# What Makes a Binder Better Against Prp: A Worked Example

The target is the ribosomal processing cysteine protease Prp from Sediminispirochaeta; the sequence shown may be one domain of it.

Target sequence: MVTVVVSLDEAGIVREMTAEGHALGFAKGENPVCAAVTVLVRTYLRWIEIGGIESVEGEAPKSGVLYASVGKPCRERESLFQGASQFLLTGLSDLHETFPRQCSLRVKRFKE

The binder is an antibody Fv with a heavy chain (HC) and a light chain (LC), each numbered sequentially as shown.

Starting design: VH: QVQLKQSGPGLVQPSQSLSITCTVSGFHLDGYQIHWVRQSPGKGLEWLGVIPSDGDTLYNTPFTSRLSINKDNSKSQVFFKMNSLQSNDTAIYYCARANFFSDDYLAYWGQGTLVTVSA VL: DILLTQSPVILSVSPGERVSFSCRASQSVIFNVHWYQQRTNGSPRLLIKYYNRLESGIPSRFSGSGSGTDFTLSINSVESEDIADYYCQQNNGGQFTFGAGTKLELK

Every structure and outcome below is a prediction model's view of the interface, not a laboratory measurement.

## 1. HC G31Y

The starting design is the first incumbent. In its CDR-H1, HC G31 only grazes the target's A60. The edit puts a large, polar aromatic side chain there. Should I prioritize HC G31Y when choosing which binders to make?

No particular reason; predicted binding is about unchanged, and the starting design stays the incumbent. Y31 does reach more of the target: it rests against A60 and S63, and its side chain hydrogen-bonds to S63 and to the backbone of G64. The contacts don't explain why these additions bring no predicted gain.

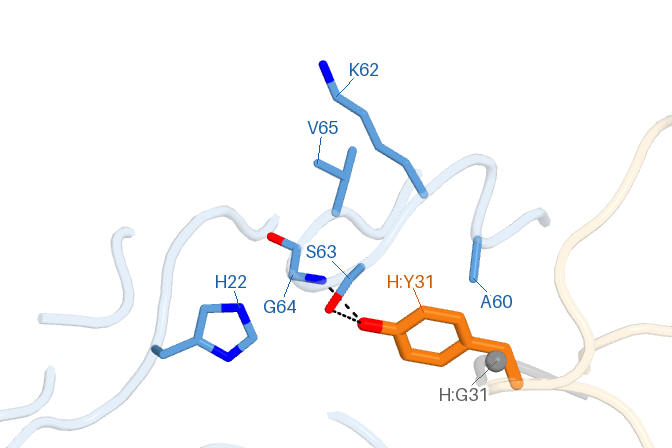
Close-up of HC G31Y near the target's A60, K62, S63 and G64, with the old side chain gray, the new one orange and the target's residues blue. These views use one predicted model apiece and draw its polar contacts as dashes; only those that persist from model to model count as bonds in the text.

## 2. HC F100Y/HC Y105R/LC R53Y

In CDR-H3, HC F100 nestles against the target's R42, G58, E59, A60 and L66, and its backbone hydrogen-bonds to R42. HC Y105, in the same loop, contacts and hydrogen-bonds to E49. In CDR-L2, LC R53 touches G52 and its side chain hydrogen-bonds to the backbones of G51 and G52. With respect to the target, would you kindly let me know whether this triple variant is predicted to be an improvement on the incumbent?

No, a large step backward in the prediction, so none of the three edits is kept. The model settles on no reliable placement for the new residues, so their contacts can't be read. With three edits made together, the loss can't be pinned on any one of them.

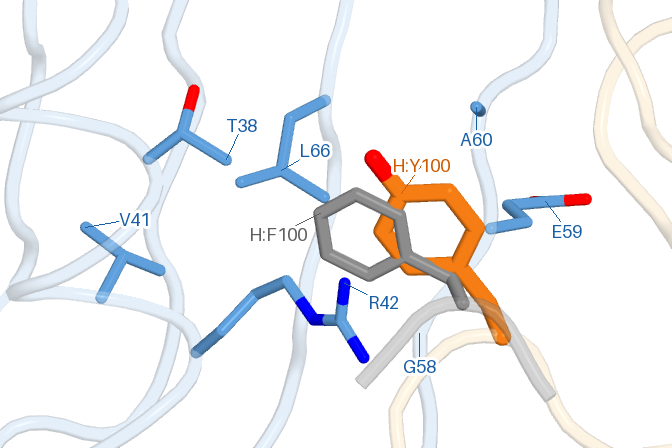
Close-up of HC F100Y with the target's T38, V41, R42, G58, E59, A60 and L66.

## 3. HC F100S

Now HC F100 changes alone, in the starting design. The phenylalanine still covers the target's R42, G58, E59, A60 and L66, with its backbone hydrogen-bonded to R42. Serine is small and polar. Should HC F100S be considered a gain-of-binding variant?

No, it is predicted to lose binding, and by a wide margin; F100 stays. No dependable placement emerges for S100. The likely reason is that serine is too small and too polar to replace the broad nonpolar contact phenylalanine makes.

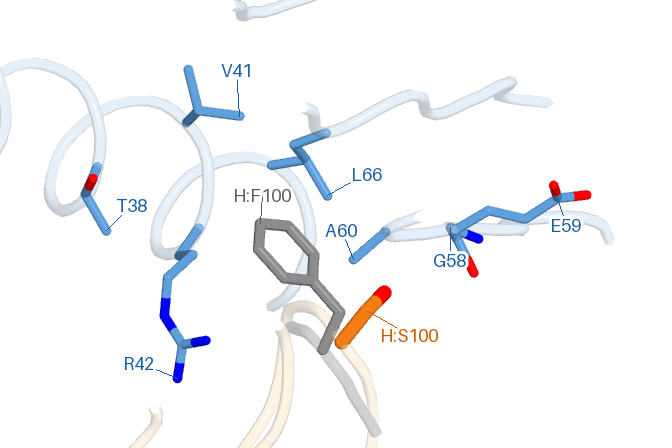
Close-up of HC F100S with the target's T38, V41, R42, G58, E59, A60 and L66.

## 4. HC D103M/HC Y105R/LC Y50K

In CDR-H3, HC D103 forms a salt bridge with the target's R42, and HC Y105 contacts and hydrogen-bonds to E49. In CDR-L2, LC Y50 lies against E49 and I50. The edits remove one negative charge and swap two tyrosines for positively charged residues. Does this variant hold on to the target more tightly?

Seemingly not; its predicted grip loosens greatly, and the incumbent is untouched. The model can't place the new side chains with confidence. Methionine can't form the salt bridge that D103 makes with R42, which may contribute, but the three edits are not separated here.

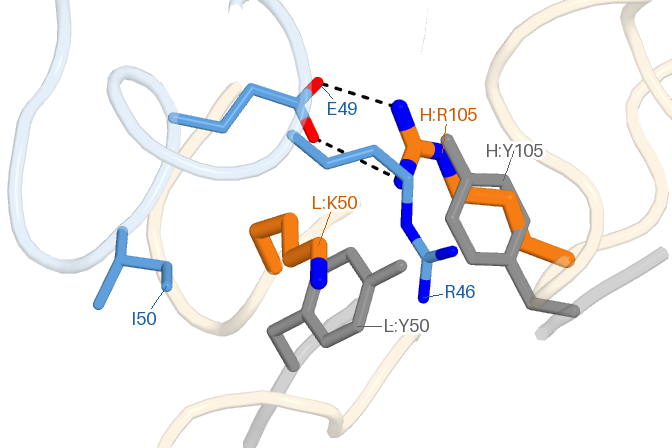
Close-up of LC Y50K and HC Y105R with the target's R46, E49 and I50.

## 5. HC F101Q

HC F101 sits near the middle of CDR-H3, against the target's R42, L45, R46, E49, V56 and G58. The edit trades its aromatic ring for a polar, flexible chain. Does HC F101Q impair binding of this binder to the target?

Yes, predicted binding is badly impaired, and F101 stays. No trustworthy position is found for Q101. A plausible reason is that glutamine, lacking an aromatic ring, is a poor match for a site that includes the nonpolar L45 and V56.

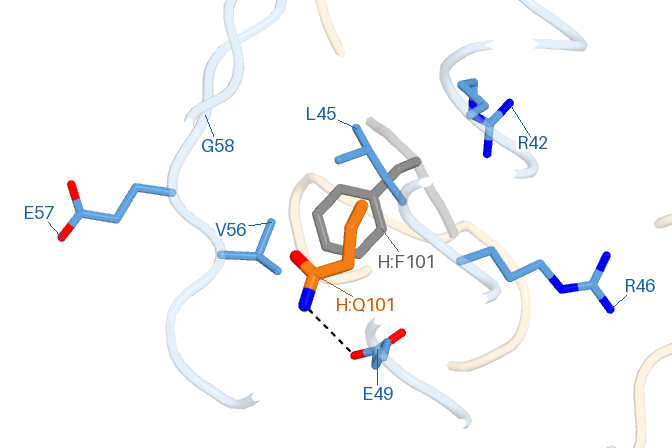
Close-up of HC F101Q with the target's R42, L45, R46, E49, V56, E57 and G58.

## 6. HC F101W

The same phenylalanine, with the same contacts to the target's R42, L45, R46, E49, V56 and G58, now becomes tryptophan: still aromatic, but larger and able to hydrogen-bond through its side chain. Should I prioritize HC F101W when choosing which binders to make?

Yes, prioritize it; predicted binding rises plainly, and the variant becomes the incumbent. W101 touches L45, R46, E49, V56, E57 and G58, and hydrogen-bonds to E49. Elsewhere, HC Y32 gains a hydrogen bond to E59, HC R97 a salt bridge with E59, and HC F100 a contact with L45. The extra size and hydrogen-bonding ability of tryptophan probably help.

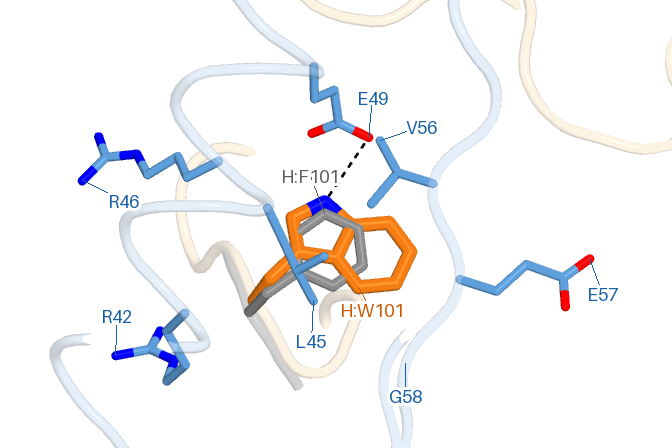
Close-up of HC F101W with the target's R42, L45, R46, E49, V56, E57 and G58.

## 7. LC R53P

In this incumbent, which carries W101, LC R53 of CDR-L2 leans on the target's E49 and I53, and its side chain hydrogen-bonds to the backbones of G52 and E54. Proline is shorter, rigid and uncharged. With respect to the target, would you kindly let me know whether the LC R53P variant is predicted to be an improvement on the incumbent?

No, roughly equal in the prediction, so R53 stays. P53 keeps only faint contact with E49, G51 and G52. Since the arginine's contacts vanish at no predicted cost, they probably contribute little in this setting.

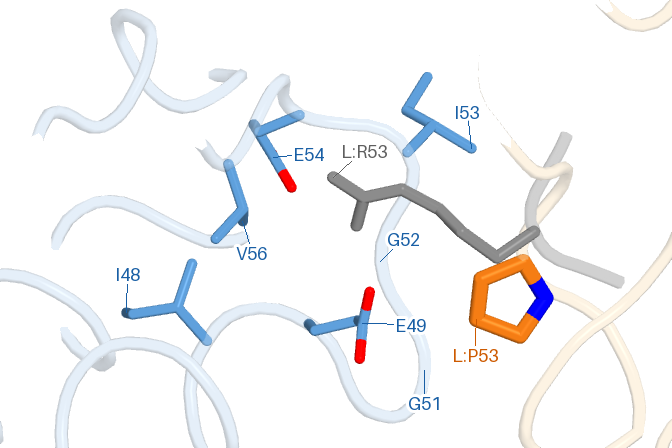
Close-up of LC R53P with the target's I48, E49, G51, G52, I53, E54 and V56.

## 8. HC F100Q/HC W101F/HC D104Y

All three edits fall in CDR-H3. HC F100 covers the target's R42, L45, G58, E59, A60 and L66, with its backbone hydrogen-bonded to R42. HC W101 contacts L45, R46, E49, V56, E57 and G58 and hydrogen-bonds to E49. HC D104 forms a salt bridge with R46. Should this combination be considered a gain-of-binding variant?

No, it is predicted to lose a great deal of binding, and the incumbent keeps all three residues. The new side chains have no dependable placement. W101F merely restores the starting residue, so the other two edits may matter more, but this variant can't show which.

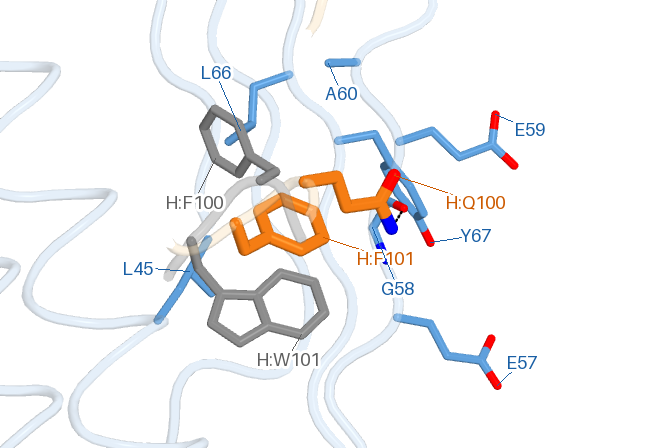
Close-up of HC W101F and HC F100Q with the target's L45, E57, G58, E59, A60, L66 and Y67.

## 9. HC F100L/HC W101Q/LC R53K

HC F100 and HC W101 still make the CDR-H3 contacts just described, from the target's R42 and L45 across to L66. LC R53 touches E49 and I53 and hydrogen-bonds to the backbones of G52 and E54. Leucine stays nonpolar but loses the ring, glutamine is polar, and lysine keeps the positive charge. Does this variant hold on to the target more tightly?

Seemingly not; its predicted grip loosens greatly, and nothing is carried forward. No new contacts can be read with confidence. Losing both aromatic rings from CDR-H3 is a likely contributor, though the edits are not tested separately here.

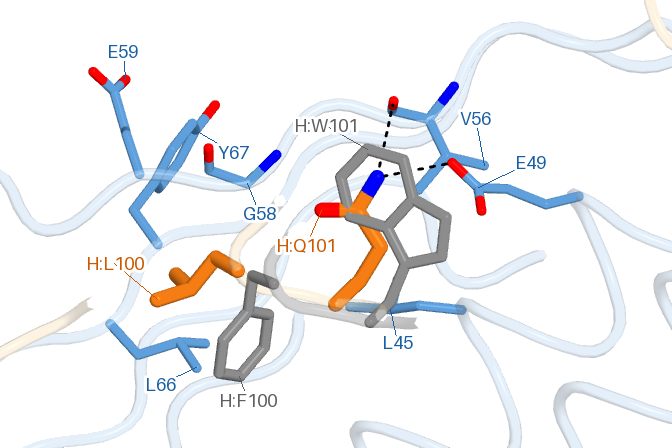
Close-up of HC W101Q and HC F100L with the target's L45, E49, V56, G58, E59, L66 and Y67.

## 10. HC D30P/HC F100K/LC R53Q

In CDR-H1, HC D30 has only a light touch on the target's S63. HC F100 keeps its broad contact with R42, L45, G58, E59, A60 and L66 and its backbone hydrogen bond to R42. LC R53 still meets E49, G52, I53 and E54. Does this combination impair binding of this binder to the target?

Yes, predicted binding is severely impaired, and the incumbent stands. The new residues can't be placed reliably. K100 would bring a positive charge close to the target's own R42, an unfavorable pairing that may play a part, but the trial doesn't isolate it.

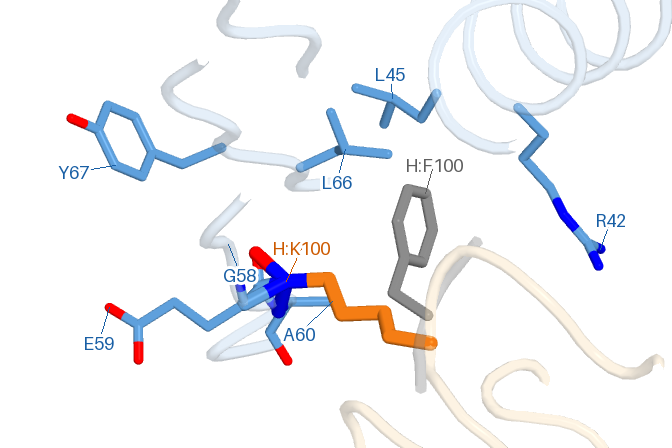
Close-up of HC F100K with the target's R42, L45, G58, E59, A60, L66 and Y67.

## 11. HC D103S/HC Y105W/LC R53F

HC D103 holds a salt bridge with the target's R42, and HC Y105 contacts and hydrogen-bonds to E49, both from CDR-H3. LC R53 reaches E49 and I53 and the backbones of G52 and E54. Should I prioritize this combination when choosing which binders to make?

No, deprioritize it; predicted binding falls sharply, and all three original residues remain. The model gives no firm view of the new contacts. Serine has no charge to pair with R42, which could account for part of the loss, but the share of each edit is unknown.

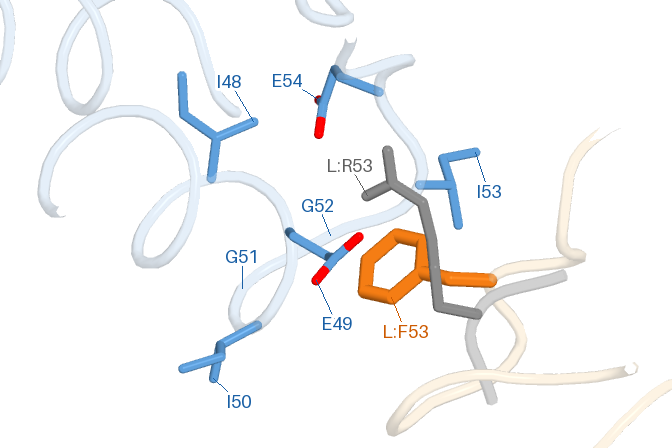
Close-up of LC R53F, with the variant laid onto the earlier design's pose, and the target's I48, E49, I50, G51, G52, I53 and E54.

## 12. HC G31Y

This edit returns in a new setting, since the incumbent now carries W101. Here HC G31 makes no steady contact with the target. With respect to the target, would you kindly let me know whether the HC G31Y variant is predicted to be an improvement on the incumbent?

No, roughly equal in the prediction, so G31 stays. Y31 rests on the target's A60 and S63, and its side chain hydrogen-bonds to the backbone of G64, while W101 also comes to touch R42. Nothing in these contacts explains why the additions leave the prediction level.

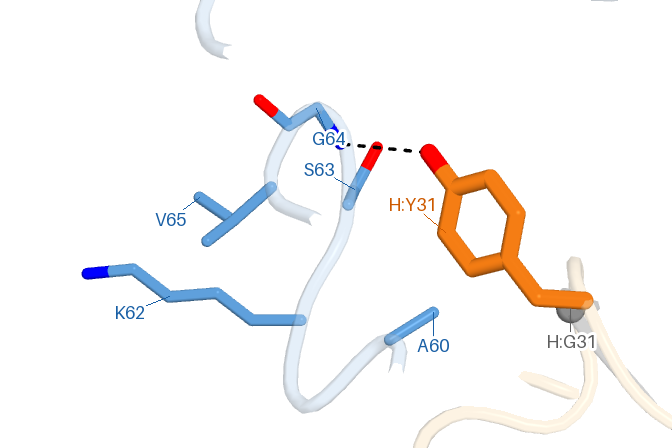
Close-up of HC G31Y with the target's A60, K62, S63, G64 and V65.

## 13. HC H28A/HC S53A/LC R53K

In CDR-H1, HC H28 lies against the target's K62. HC S53, in CDR-H2, has no steady contact. LC R53 touches E49 and I53 and hydrogen-bonds to the backbones of G52 and E54. Should this combination be considered a gain-of-binding variant?

Yes, it is predicted to gain binding plainly, and all three edits join W101 in the new incumbent. A28 still touches K62 and adds a backbone-to-backbone hydrogen bond with A60. K53 contacts I50, and its side chain hydrogen-bonds to I50's backbone. A53 still touches nothing steadily. The new bonds at A28 and K53 are candidate reasons, but the gain belongs to the set.

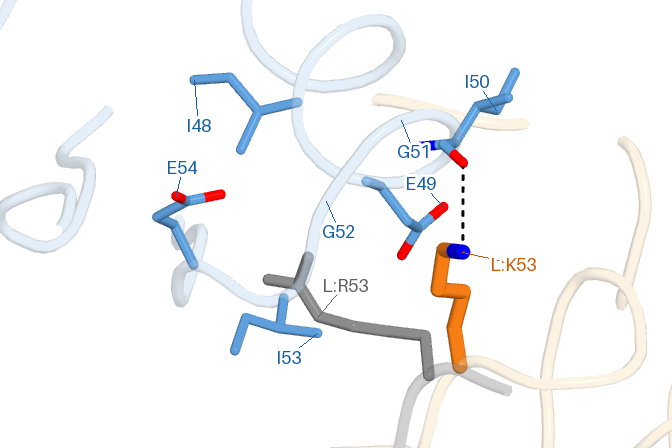
Close-up of LC R53K with the target's I48, E49, I50, G51, G52, I53 and E54.

## 14. HC A28I

In the new incumbent, HC A28 shares a backbone-to-backbone hydrogen bond with the target's A60 and touches K62. Isoleucine is larger and greasier. Does the HC A28I variant hold on to the target more tightly?

Seemingly not; its predicted grip loosens greatly, and A28 stays. I28 now sits against P61, and the bond with A60 is gone. So are HC D30's hydrogen bond to S63, HC Y32's to E59, and Y32's contact with A60. Isoleucine's bulk may disturb this loop, although the earlier histidine was bulky too, so size alone is not the full story.

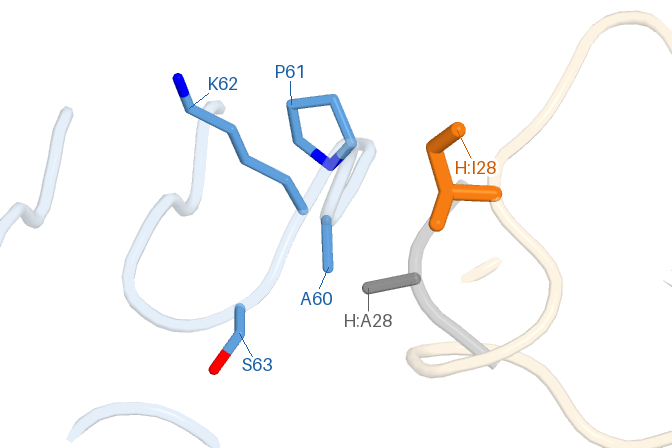
Close-up of HC A28I with the target's A60, P61, K62 and S63.

## 15. LC K53I

LC K53, in CDR-L2, contacts the target's I50 and hydrogen-bonds through its side chain to I50's backbone. The edit keeps a mid-sized side chain but makes it wholly nonpolar. Does LC K53I impair binding of this binder to the target?

Yes, predicted binding is plainly impaired, and K53 stays. I53 still rests against I50, but the hydrogen bond is gone, since isoleucine's side chain can't form one. That may be part of the cost, though P53 gave up the arginine's hydrogen bonds in an earlier incumbent without one.

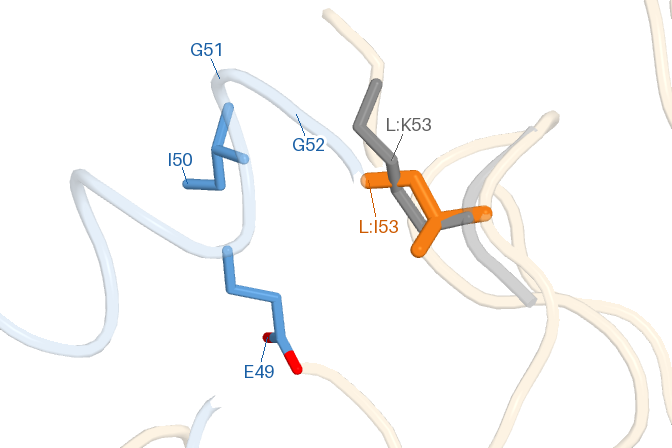
Close-up of LC K53I with the target's E49, I50, G51 and G52.

## 16. HC R97Y

HC R97, at the start of CDR-H3, forms a salt bridge with the target's E59. Tyrosine is aromatic and polar but carries no positive charge. Should I prioritize HC R97Y when choosing which binders to make?

No, deprioritize it; predicted binding falls sharply, and R97 stays. Y97 makes no steady contact with the target, and HC Y32 also loses its hydrogen bond to E59. The simplest reading is that the acidic E59 needs a positively charged partner here.

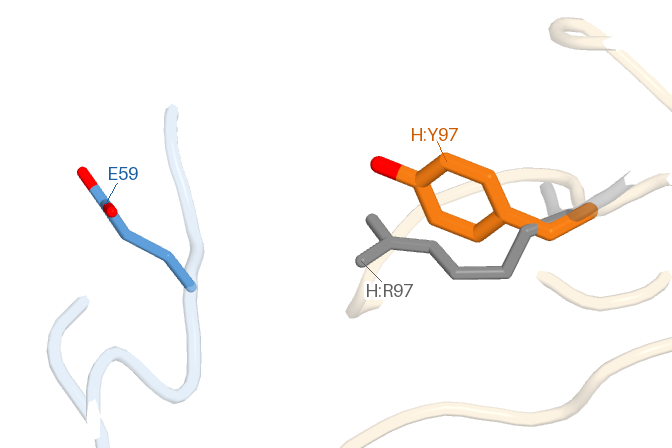
Close-up of HC R97Y with the target's E59.

## 17. HC F27S/HC D30H/LC K49R

Near and within CDR-H1, HC F27 lightly brushes the target's E59, A60 and P61, and HC D30 hydrogen-bonds to S63. LC K49, a framework residue, contacts E49 and forms a salt bridge with it. With respect to the target, would you kindly let me know whether this triple variant is predicted to be an improvement on the incumbent?

No, a large step backward in the prediction, and none of the edits is kept. R49 preserves both the contact and the salt bridge with E49. S27 touches nothing steadily, and H30 meets K62 and S63 without the hydrogen bond. HC A28 loses its contacts with A60 and K62, and HC Y32 its bond to E59. The visible damage is therefore around CDR-H1, but F27S and D30H can't be told apart.

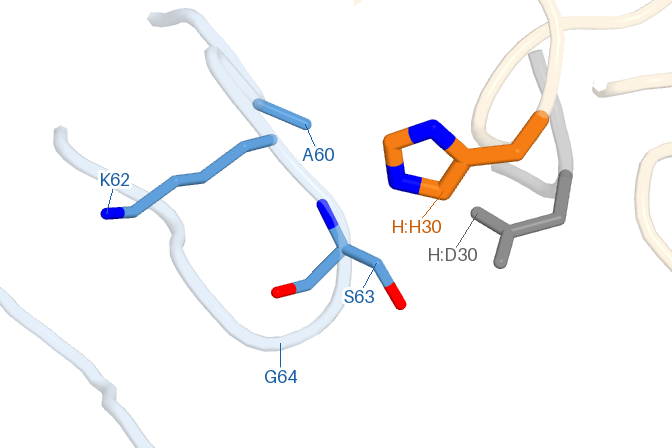
Close-up of HC D30H with the target's A60, K62, S63 and G64.

## 18. HC Y32S/HC F100I/HC S102D

In CDR-H1, HC Y32 contacts the target's A60 and hydrogen-bonds through its side chain to E59 and to A60's backbone. In CDR-H3, HC F100 covers R42, L45, G58, E59, A60 and L66, while HC S102 only skims R42, R46 and E49. Should this combination be considered a gain-of-binding variant?

No, it is predicted to lose binding heavily, and the incumbent is unchanged. The new side chains have no reliable placement. Serine is much smaller than tyrosine and isoleucine has no ring, so lost aromatic contact may contribute, but no single edit can be blamed.

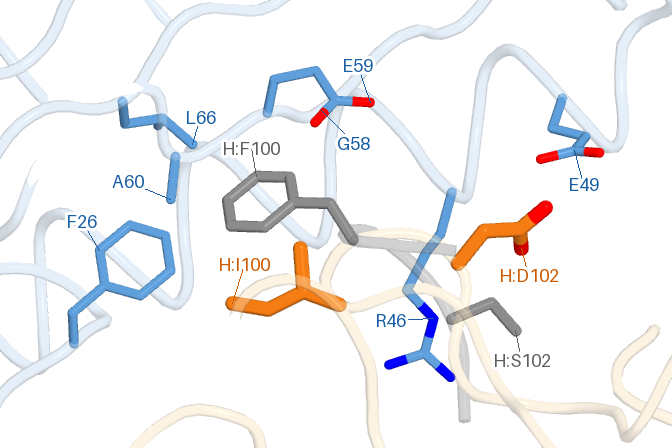
Close-up of HC F100I and HC S102D with the target's F26, R46, E49, G58, E59, A60 and L66.

## The design that remains

The overall best is the incumbent from the HC H28A/HC S53A/LC R53K trial, which also carries HC F101W. It is predicted to bind far better than the starting design, with moderate confidence in its interface.

Final design: VH: QVQLKQSGPGLVQPSQSLSITCTVSGFALDGYQIHWVRQSPGKGLEWLGVIPADGDTLYNTPFTSRLSINKDNSKSQVFFKMNSLQSNDTAIYYCARANFWSDDYLAYWGQGTLVTVSA VL: DILLTQSPVILSVSPGERVSFSCRASQSVIFNVHWYQQRTNGSPRLLIKYYNKLESGIPSRFSGSGSGTDFTLSINSVESEDIADYYCQQNNGGQFTFGAGTKLELK

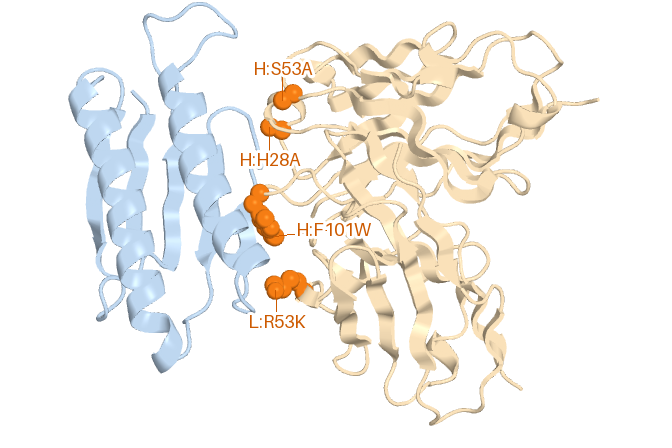
The whole final complex, with the target pale blue, the binder pale orange and the side chains that differ from the start shown as orange spheres.

## What this target wants from a binder

The predictions favor an aromatic core in CDR-H3. At HC 101, tryptophan beats phenylalanine, and glutamine fails on its own. At HC 100, keep phenylalanine: serine alone is very costly, and every variant with tyrosine, glutamine, leucine, lysine or isoleucine there also falls far, though always alongside other edits.

Around that core, match charges. HC R97 suits the target's acidic E59, and replacing it alone is very costly. HC D103 pairs with the target's R42, and LC K49 with its E49. Keeping these is sensible, but D103 was changed only in combinations, and arginine at LC 49 kept the salt bridge within a losing set. HC Y105 and LC Y50 also meet E49; their replacements appear only in losing combinations, so their individual worth is unproven.

In CDR-H1, favor a small residue at HC 28. Alanine belongs to a winning set, and changing it to isoleucine is very costly. Keep HC Y32 and HC D30, which reach the target's E59, A60 and S63, with the caution that neither was tested alone. Filling HC 31 with tyrosine adds contacts but no predicted benefit, a reminder that more contacts need not mean better binding.

At LC 53, context matters. Proline matches arginine in one incumbent, while in a later one lysine is better than isoleucine. Lysine is the favored choice, though its own share of the winning set's gain is unknown.

Above all, avoid small or polar replacements in the aromatic core, loss of the positive charge facing E59, and isoleucine at HC 28.